Client: The target is the REDY-like protein HapK from Algoriphagus: MKKVIITAKVEDSAKWEEGFRTHGELFKRQTCASPIHISIQEGNEVALIFEVENLDTYMKILETEGPAAMANDGVIRETVKIFVMDKEFHL

The starting nanobody is: QVQLQESGGGLVQPGGSLRLSCAASGTTINSRLMGWYRQAPGKERELVASITPAGRTYYAESVEGRFTISRDNVKNTLYLQMNSLKPEDTAMYYCRDILSDSWGQGTQVTVSS

The two are predicted to dock like this:
């Protein structure tokens, strides 16, 4: 499983969360594991952390369906950053 | 604002090579889903290659083994190395920041004897 973090700015945090919570079937097709953790900060900034079973499938569906879903949710799409975790620090 | 500017297109003979560049500003491309697309006359734009933030690459079947997408995070530049070029590769080539739906102006590649 690959760990992914996404950060973005949004037009309206409440609108974003409402729309985000409607995408369960899309996230399942993207092979996202439950749960997707979210954080919403003052200044309309959001962060997600989740795991995916198949990163190739995730990215392919994101490429084709992601822009429309993000636009629907009021994501300022030029602010989206995607971090795929590839390094560890063991205590 | 994301701004993308392609370069490196031109006229080349079949079997030749070209390297396309896409200079990006207003974003850091190593955290973005980036792609190269092409549009031949009378056809829709099609994905040629993409690269994920983790550096994983994807290619259209028609270019697999001939084209290589890469990036230079210091120069904030996306590349497409095109080898063994064929007449059917003739198209306008575009750089795209996929999620923001930001496109460059394009660079023409023409493969003709």
């Amino acid at each position: 499983m690959k760990k992914v973090i996404i950060t973005a700015k949004v037009e309206d945090s409440a609108k974003w969360e409402e729309g985000f919570r409607t995408h369960g079937e899309l996230f399942k097709r993207q092979t996202c594991a439950s749960p997707i953790h979210i954080s919403i900060q003052e200044g309309n900034e959001v962060a997600l952390i989740f795991e995916v079973e198949n990163l190739d499938t995730y990215m392919k569906i994101l490429e084709t369906e992601g822009p429309a879903a993000m636009a629907n949710d009021g994501v300022i799409r030029e602010t989206v950053k995607i971090f795929v975790m590839d390094k560890e620090f063991h205590l | 604002q994301v701004q993308l500017q392609e370069s490196g297109g031109g006229l080349v003979q079949p079997g030749g090579s070209l390297r396309l560049s896409c200079a990006a500003s207003g974003t850091t491309i190593n955290s973005r889903l980036m792609g190269w697309y092409r549009q031949a006359p009378g056809k829709e734009r099609e994905l040629v290659a993409s690269i994920t933030p983790a550096g994983r690459t994807y290619y259209a079947e028609s270019v697999e083994g001939r084209f290589t997408i890469s990036r230079d995070n210091v120069k904030n530049t996306l590349y497409l190395q095109m080898n063994s070029l064929k007449p059917e590769d003739t198209a306008m080539y575009y750089c795209r920041d996929i999620l923001s739906d930001s496109w460059g102006q394009g660079t023409q590649v023409t493969v003709s004897s």

Consultant: Every structure and outcome here is a prediction, and none rests on a binding measurement.

Client: Numbering each chain sequentially, what does the nanobody mutant P53A+S100G do?

Consultant: P53 sits in CDR2 and S100 in CDR3, but the starting design has no reliable placement on HapK, so their contacts are unknown. The mutant ranks lower. Its placement is also uncertain, leaving no structural explanation, and the start remains our template.

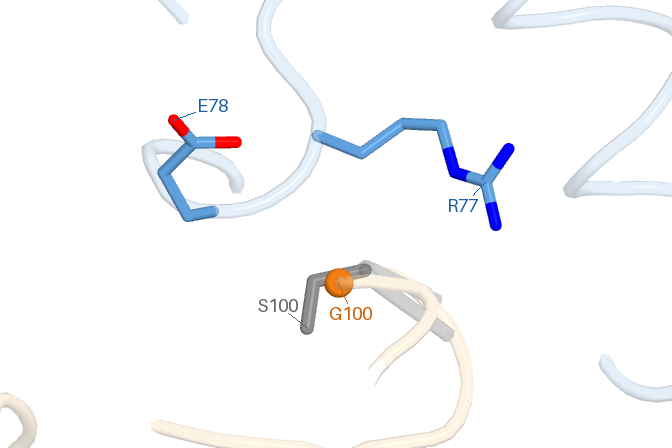
S100G with target R77 and E78; close-ups show old side chains in gray, new ones in orange and target residues in blue. Dashes in these pictures mark polar contacts in a single prediction; the text follows the consensus of the predictions, so the two can differ.

Client: What about R32P+Y58L?

Consultant: Neither R32 in CDR1 nor Y58 in CDR2 has an assignable partner. This is a poorer predicted binder, again without a dependable pose. Proline may restrict CDR1 unfavorably, but that is conjecture.

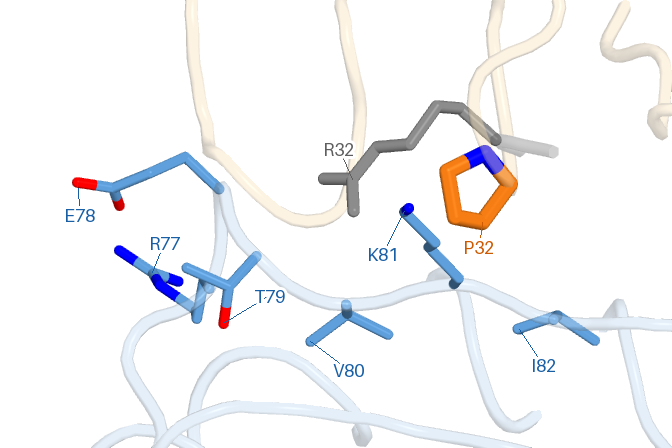
R32P beside target residues R77 through I82.

Client: And T52N+I98V?

Consultant: The contacts of T52 in CDR2 and I98 in CDR3 are likewise unknown. The pair ranks higher and becomes the template. A credible pose emerges, with N52 against target M59 and V98 against target E63, both helical residues. The smaller valine may fit more easily, though either substitution could be responsible.

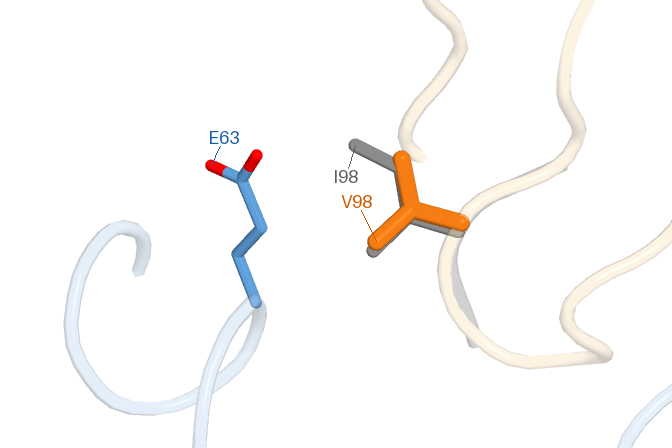
I98V with target E63.

Client: How does L33I+R56K fare?

Consultant: L33 in CDR1 touches target E63, and R56 in CDR2 forms a salt bridge with target D56. The mutant is a better predicted binder and is carried forward. Both new residues keep those contacts, while Y37 loses a hydrogen bond to target E63 and L99 loses touch with target V80, so the contacts don't explain the gain.

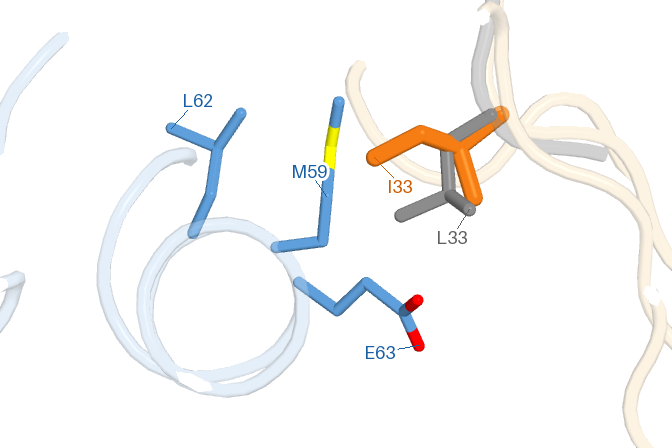
L33I with target M59, L62 and E63.

Client: What happens with K56T+S100E?

Consultant: K56 pairs with target D56, and S100 lies against target R77 and E78. The mutant ranks far lower and can't be placed reliably. Putting an acid near target E78 while removing a salt bridge may be the cause.

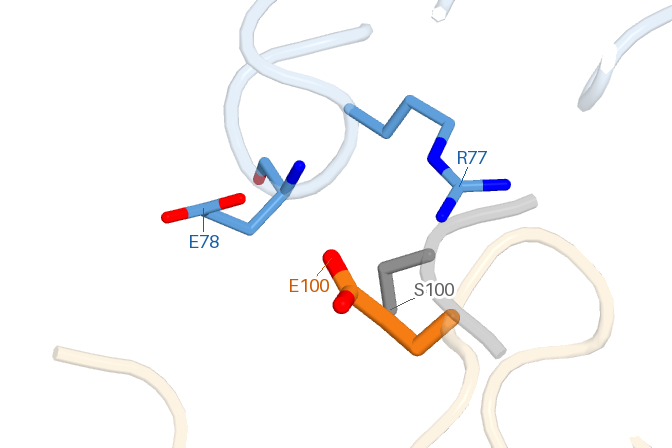
S100E with target R77 and E78.

Client: And L99Q+S100Q, both in CDR3?

Consultant: L99 rests on target L62 and P67, its backbone hydrogen-bonding to target R77; S100 meets target R77 and E78. This is predicted to be severely damaging. No trustworthy pose remains, plausibly because polar glutamine suits leucine's hydrophobic surroundings badly.

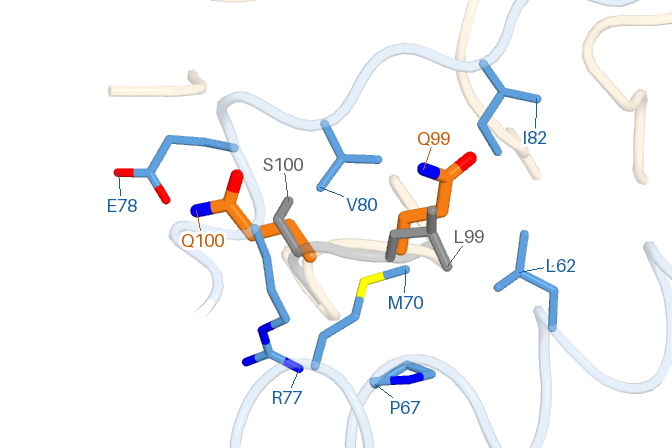
L99Q+S100Q with target L62, P67, R77 and E78.

Client: What about S31D+R32L in CDR1?

Consultant: S31 touches target K81 and pairs backbone to backbone with target I82, on a strand. R32 hydrogen-bonds to the target backbone at R77, E78 and V80. The mutant is a much poorer predicted binder, with no settled placement. Leucine's side chain cannot donate arginine's hydrogen bonds, which may matter, although the aspartate could contribute.

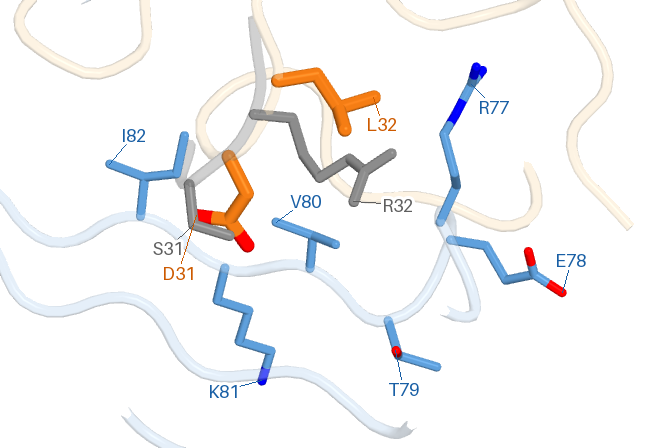
S31D+R32L beside target residues R77 through I82.

Client: How about S31T+L99I?

Consultant: S31 lies along target K81 and I82, while L99 meets target L62, P67 and R77. The pair is predicted to be advantageous and becomes the template. Both backbone hydrogen bonds persist, T31 adds target F83, and I99 and R32 nestle against target V80. The beta-branched side chains probably fill the surface better, but their contributions can't be separated.

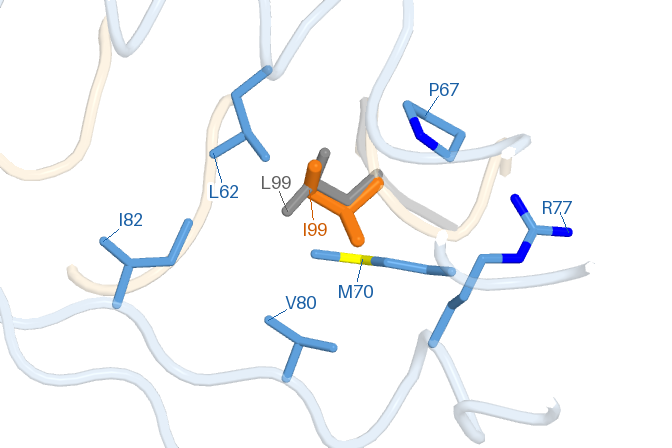
L99I with target L62, P67, R77 and V80.

Client: What does R32K+Y58N do?

Consultant: R32 bonds to the target backbone at R77 and V80, and Y58 hydrogen-bonds to target D56. The mutant is predicted to be tolerated, ranking about level, so the template stays. K32 bonds to the target backbone at E78 and V80, while N58 has no lasting partner. Apparently another positive donor can serve at 32, and the tyrosine's bond is dispensable.

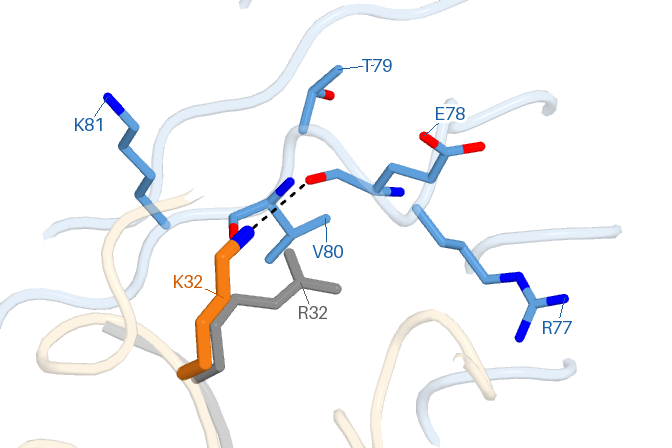
R32K beside target residues R77 through K81.

Client: And S100K+D101Q?

Consultant: S100 adjoins target R77 and E78, while its neighbor D101 only grazes that arginine. This ranks lower. K100 keeps only target E78, whereas Q101 reaches target P67 and hydrogen-bonds to target R77. Lysine may fit poorly here, but the contacts give no clear answer.

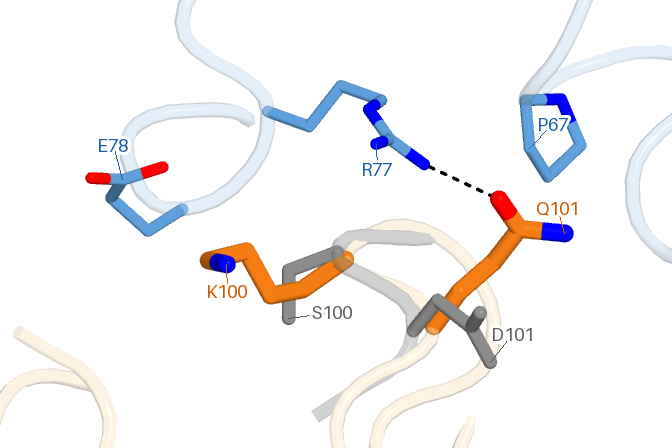
S100K+D101Q with target P67, R77 and E78.

Client: What comes of N30D+K56G?

Consultant: N30 in CDR1 has no consistent partner, and K56 forms the salt bridge to target D56. The ranking is essentially unchanged, and the template is retained. D30 brushes target I82, positions 56 and 58 both release target D56, and S50 gains a hydrogen bond to target E63. The bridge therefore seems replaceable.

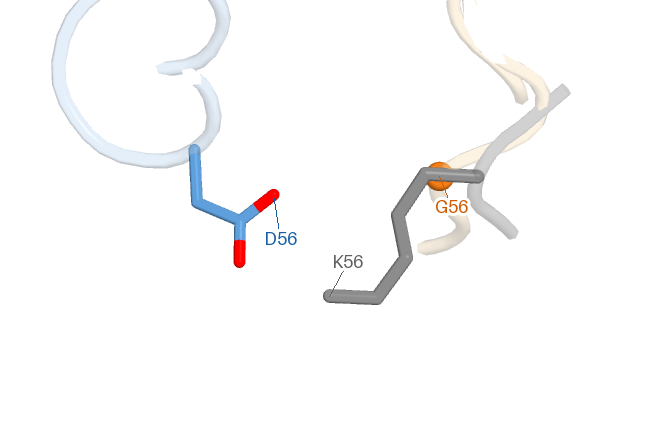
K56G with target D56.

Client: And M34L+Y58K?

Consultant: M34 in CDR1 makes no stable contact with HapK, while Y58 hydrogen-bonds to target D56. This is a better predicted binder and the new template. L34 also stays out of contact, but K58 forms a salt bridge with target E63. That charge pairing is the likelier cause, though leucine could act within the nanobody.

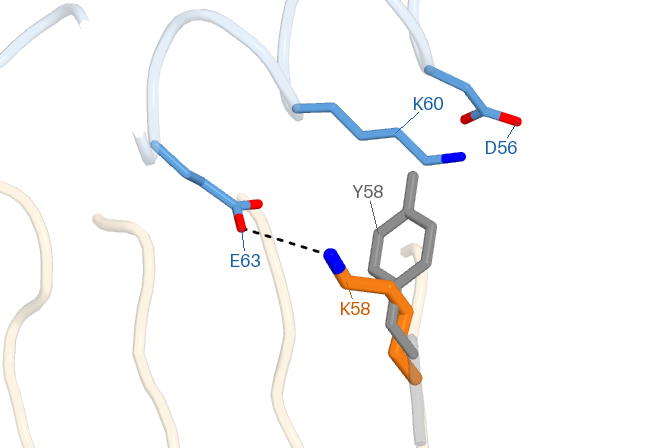
Y58K with target D56, K60 and E63.

Client: How does T27I+I99Q compare?

Consultant: T27 in CDR1 skims target E78; I99 sits among target L62, P67, R77 and V80. The mutant ranks far lower. I27 still skims the glutamate, but Q99 makes only glancing contacts and loses the backbone bond to target R77. This again suggests that 99 needs a nonpolar side chain.

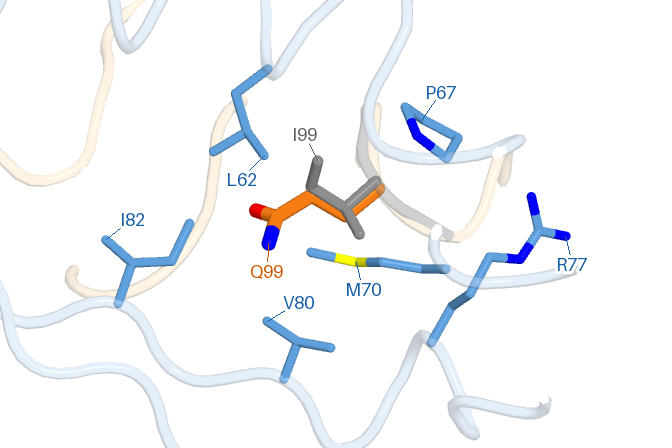
I99Q with target L62, P67, R77 and V80.

Client: What about T31W+S100Y?

Consultant: T31 leans on target K81 and F83, and S100 on target R77 and E78. The pair is predicted to be very damaging. Both aromatics keep those partners, and Y100 adds a backbone bond to target R77. Target M59 now meets binder I33 instead of P53, so the bulk may shift the fit, though the contacts hardly explain so large a drop.

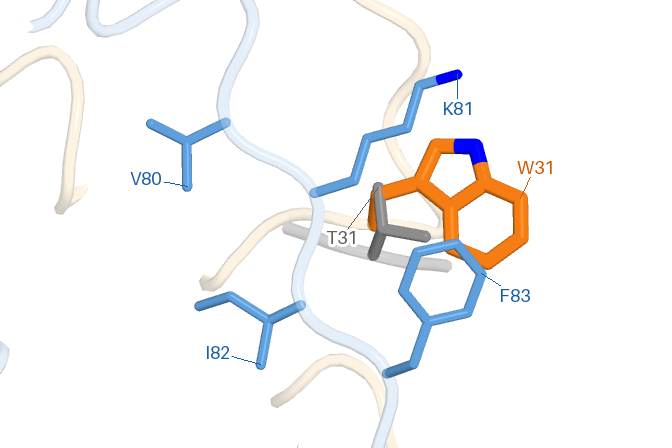
T31W beside target residues V80 through F83.

Client: And T31N+V98P?

Consultant: T31 lines the target strand from K81 to F83, and V98 touches target E63. The result is a poorer predicted binder. Both replacements keep their partners, and N31 adds a hydrogen bond to target I82's backbone. However, I99 loses its packing against target R77, and S100 against target E78, perhaps because proline reshapes CDR3.

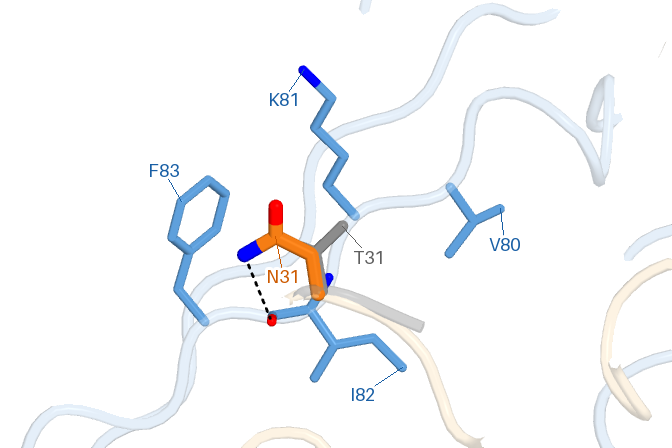
T31N beside target residues V80 through F83.

Client: What does T31G+N52G do?

Consultant: T31 covers that same strand, and N52 rests against target M59. This ranks much lower. G31 scarcely reaches target I82, G52 has no steady partner, A54 leaves target V84, and K58 loses its bridge to target E63. The glycines probably both remove packing and loosen the loops.

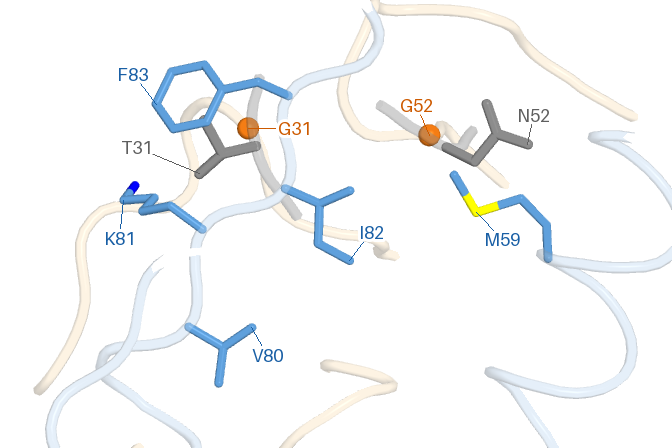
T31G+N52G with target M59, K81, I82 and F83.

Client: And T31V+N52K at the same positions?

Consultant: The template's partners are again target K81, I82 and F83 for T31, and target M59 for N52. This is a far poorer predicted binder. Those contacts survive, but K52 forms a salt bridge with target E63 while K58 loses its own. The lysines may compete, or threonine's hydroxyl may be missed.

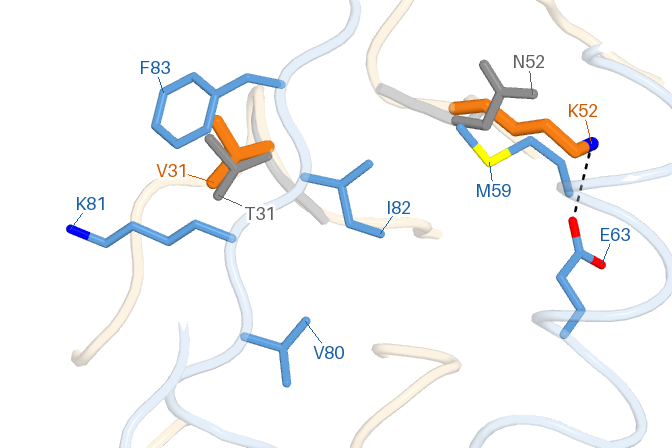
T31V+N52K with target M59, E63, K81 and F83.

Client: How does K56N+I99F fare?

Consultant: K56 pairs with target D56, and I99 contacts target L62, P67, R77 and V80. The mutant is predicted to be strongly damaging. N56 loses the bridge, and F99 trades packing with target P67 and R77 for M70 and I82. Since losing that bridge is tolerated in N30D+K56G, the bulky ring is the likelier problem.

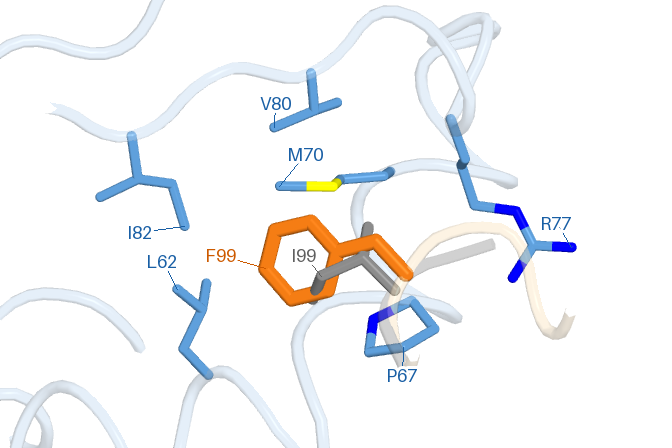
I99F with target L62, M70, V80 and I82.

Client: What about N52Y+I99L?

Consultant: N52 touches target M59, and I99 occupies its site around target L62 and V80. The mutant ranks lower. Y52 adds a hydrogen bond to target E63, which loses contact with binder I33. L99 gains target M70 but stops packing against target L62 and R77. Tyrosine may crowd the helix, or leucine may match the site less well.

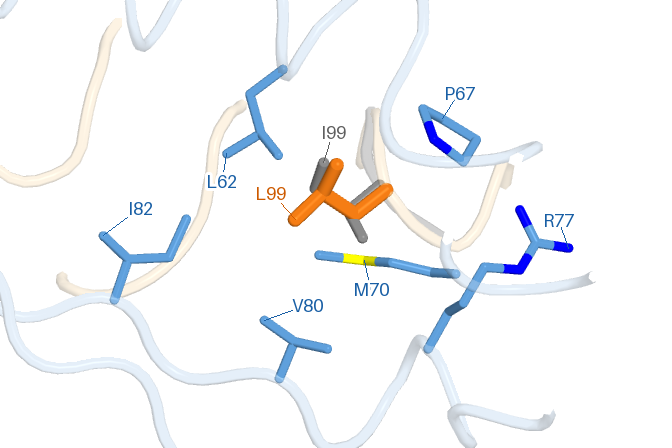
I99L with target L62, P67, M70 and V80.

Client: Which design is best overall?

Consultant: The template carrying S31T+L33I+M34L+T52N+R56K+Y58K+I98V+L99I ranks far above the start and has a confidently predicted interface: QVQLQESGGGLVQPGGSLRLSCAASGTTINTRILGWYRQAPGKERELVASINPAGKTKYAESVEGRFTISRDNVKNTLYLQMNSLKPEDTAMYYCRDVISDSWGQGTQVTVSS

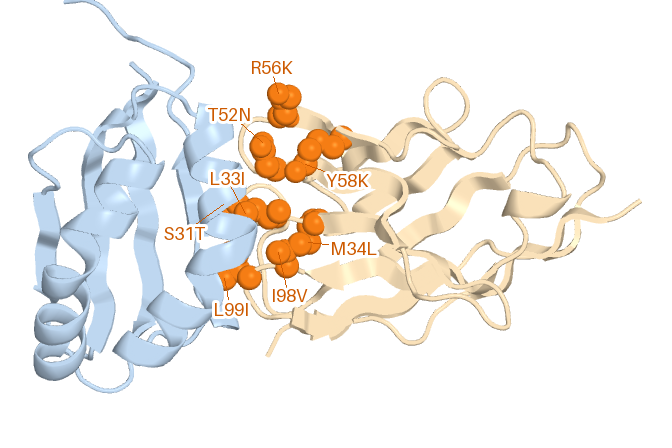
The final complex, with the target pale blue, the binder pale orange and side chains that differ from the start as orange spheres.

Client: What does HapK want from a binder?

Consultant: The substitutions come in pairs, so individual preferences are inferred. The predictions favor isoleucine at binder position 99, against target L62, P67 and V80. They favor threonine at 31 along the target strand K81 to F83, and arginine or lysine at 32 to bond with the nearby target backbone. On the helical side, they favor N52 against target M59, with I33, V98 and a positive K58 around target E63. Lysine at 56 complements target D56 but appears optional.

They disfavor glutamine or phenylalanine at 99, replacing the small serine at 100, glycine or bulky residues at 31 and 52, and proline at 32 or 98. An added hydrogen bond or salt bridge is no guarantee of better predicted binding when existing contacts give way.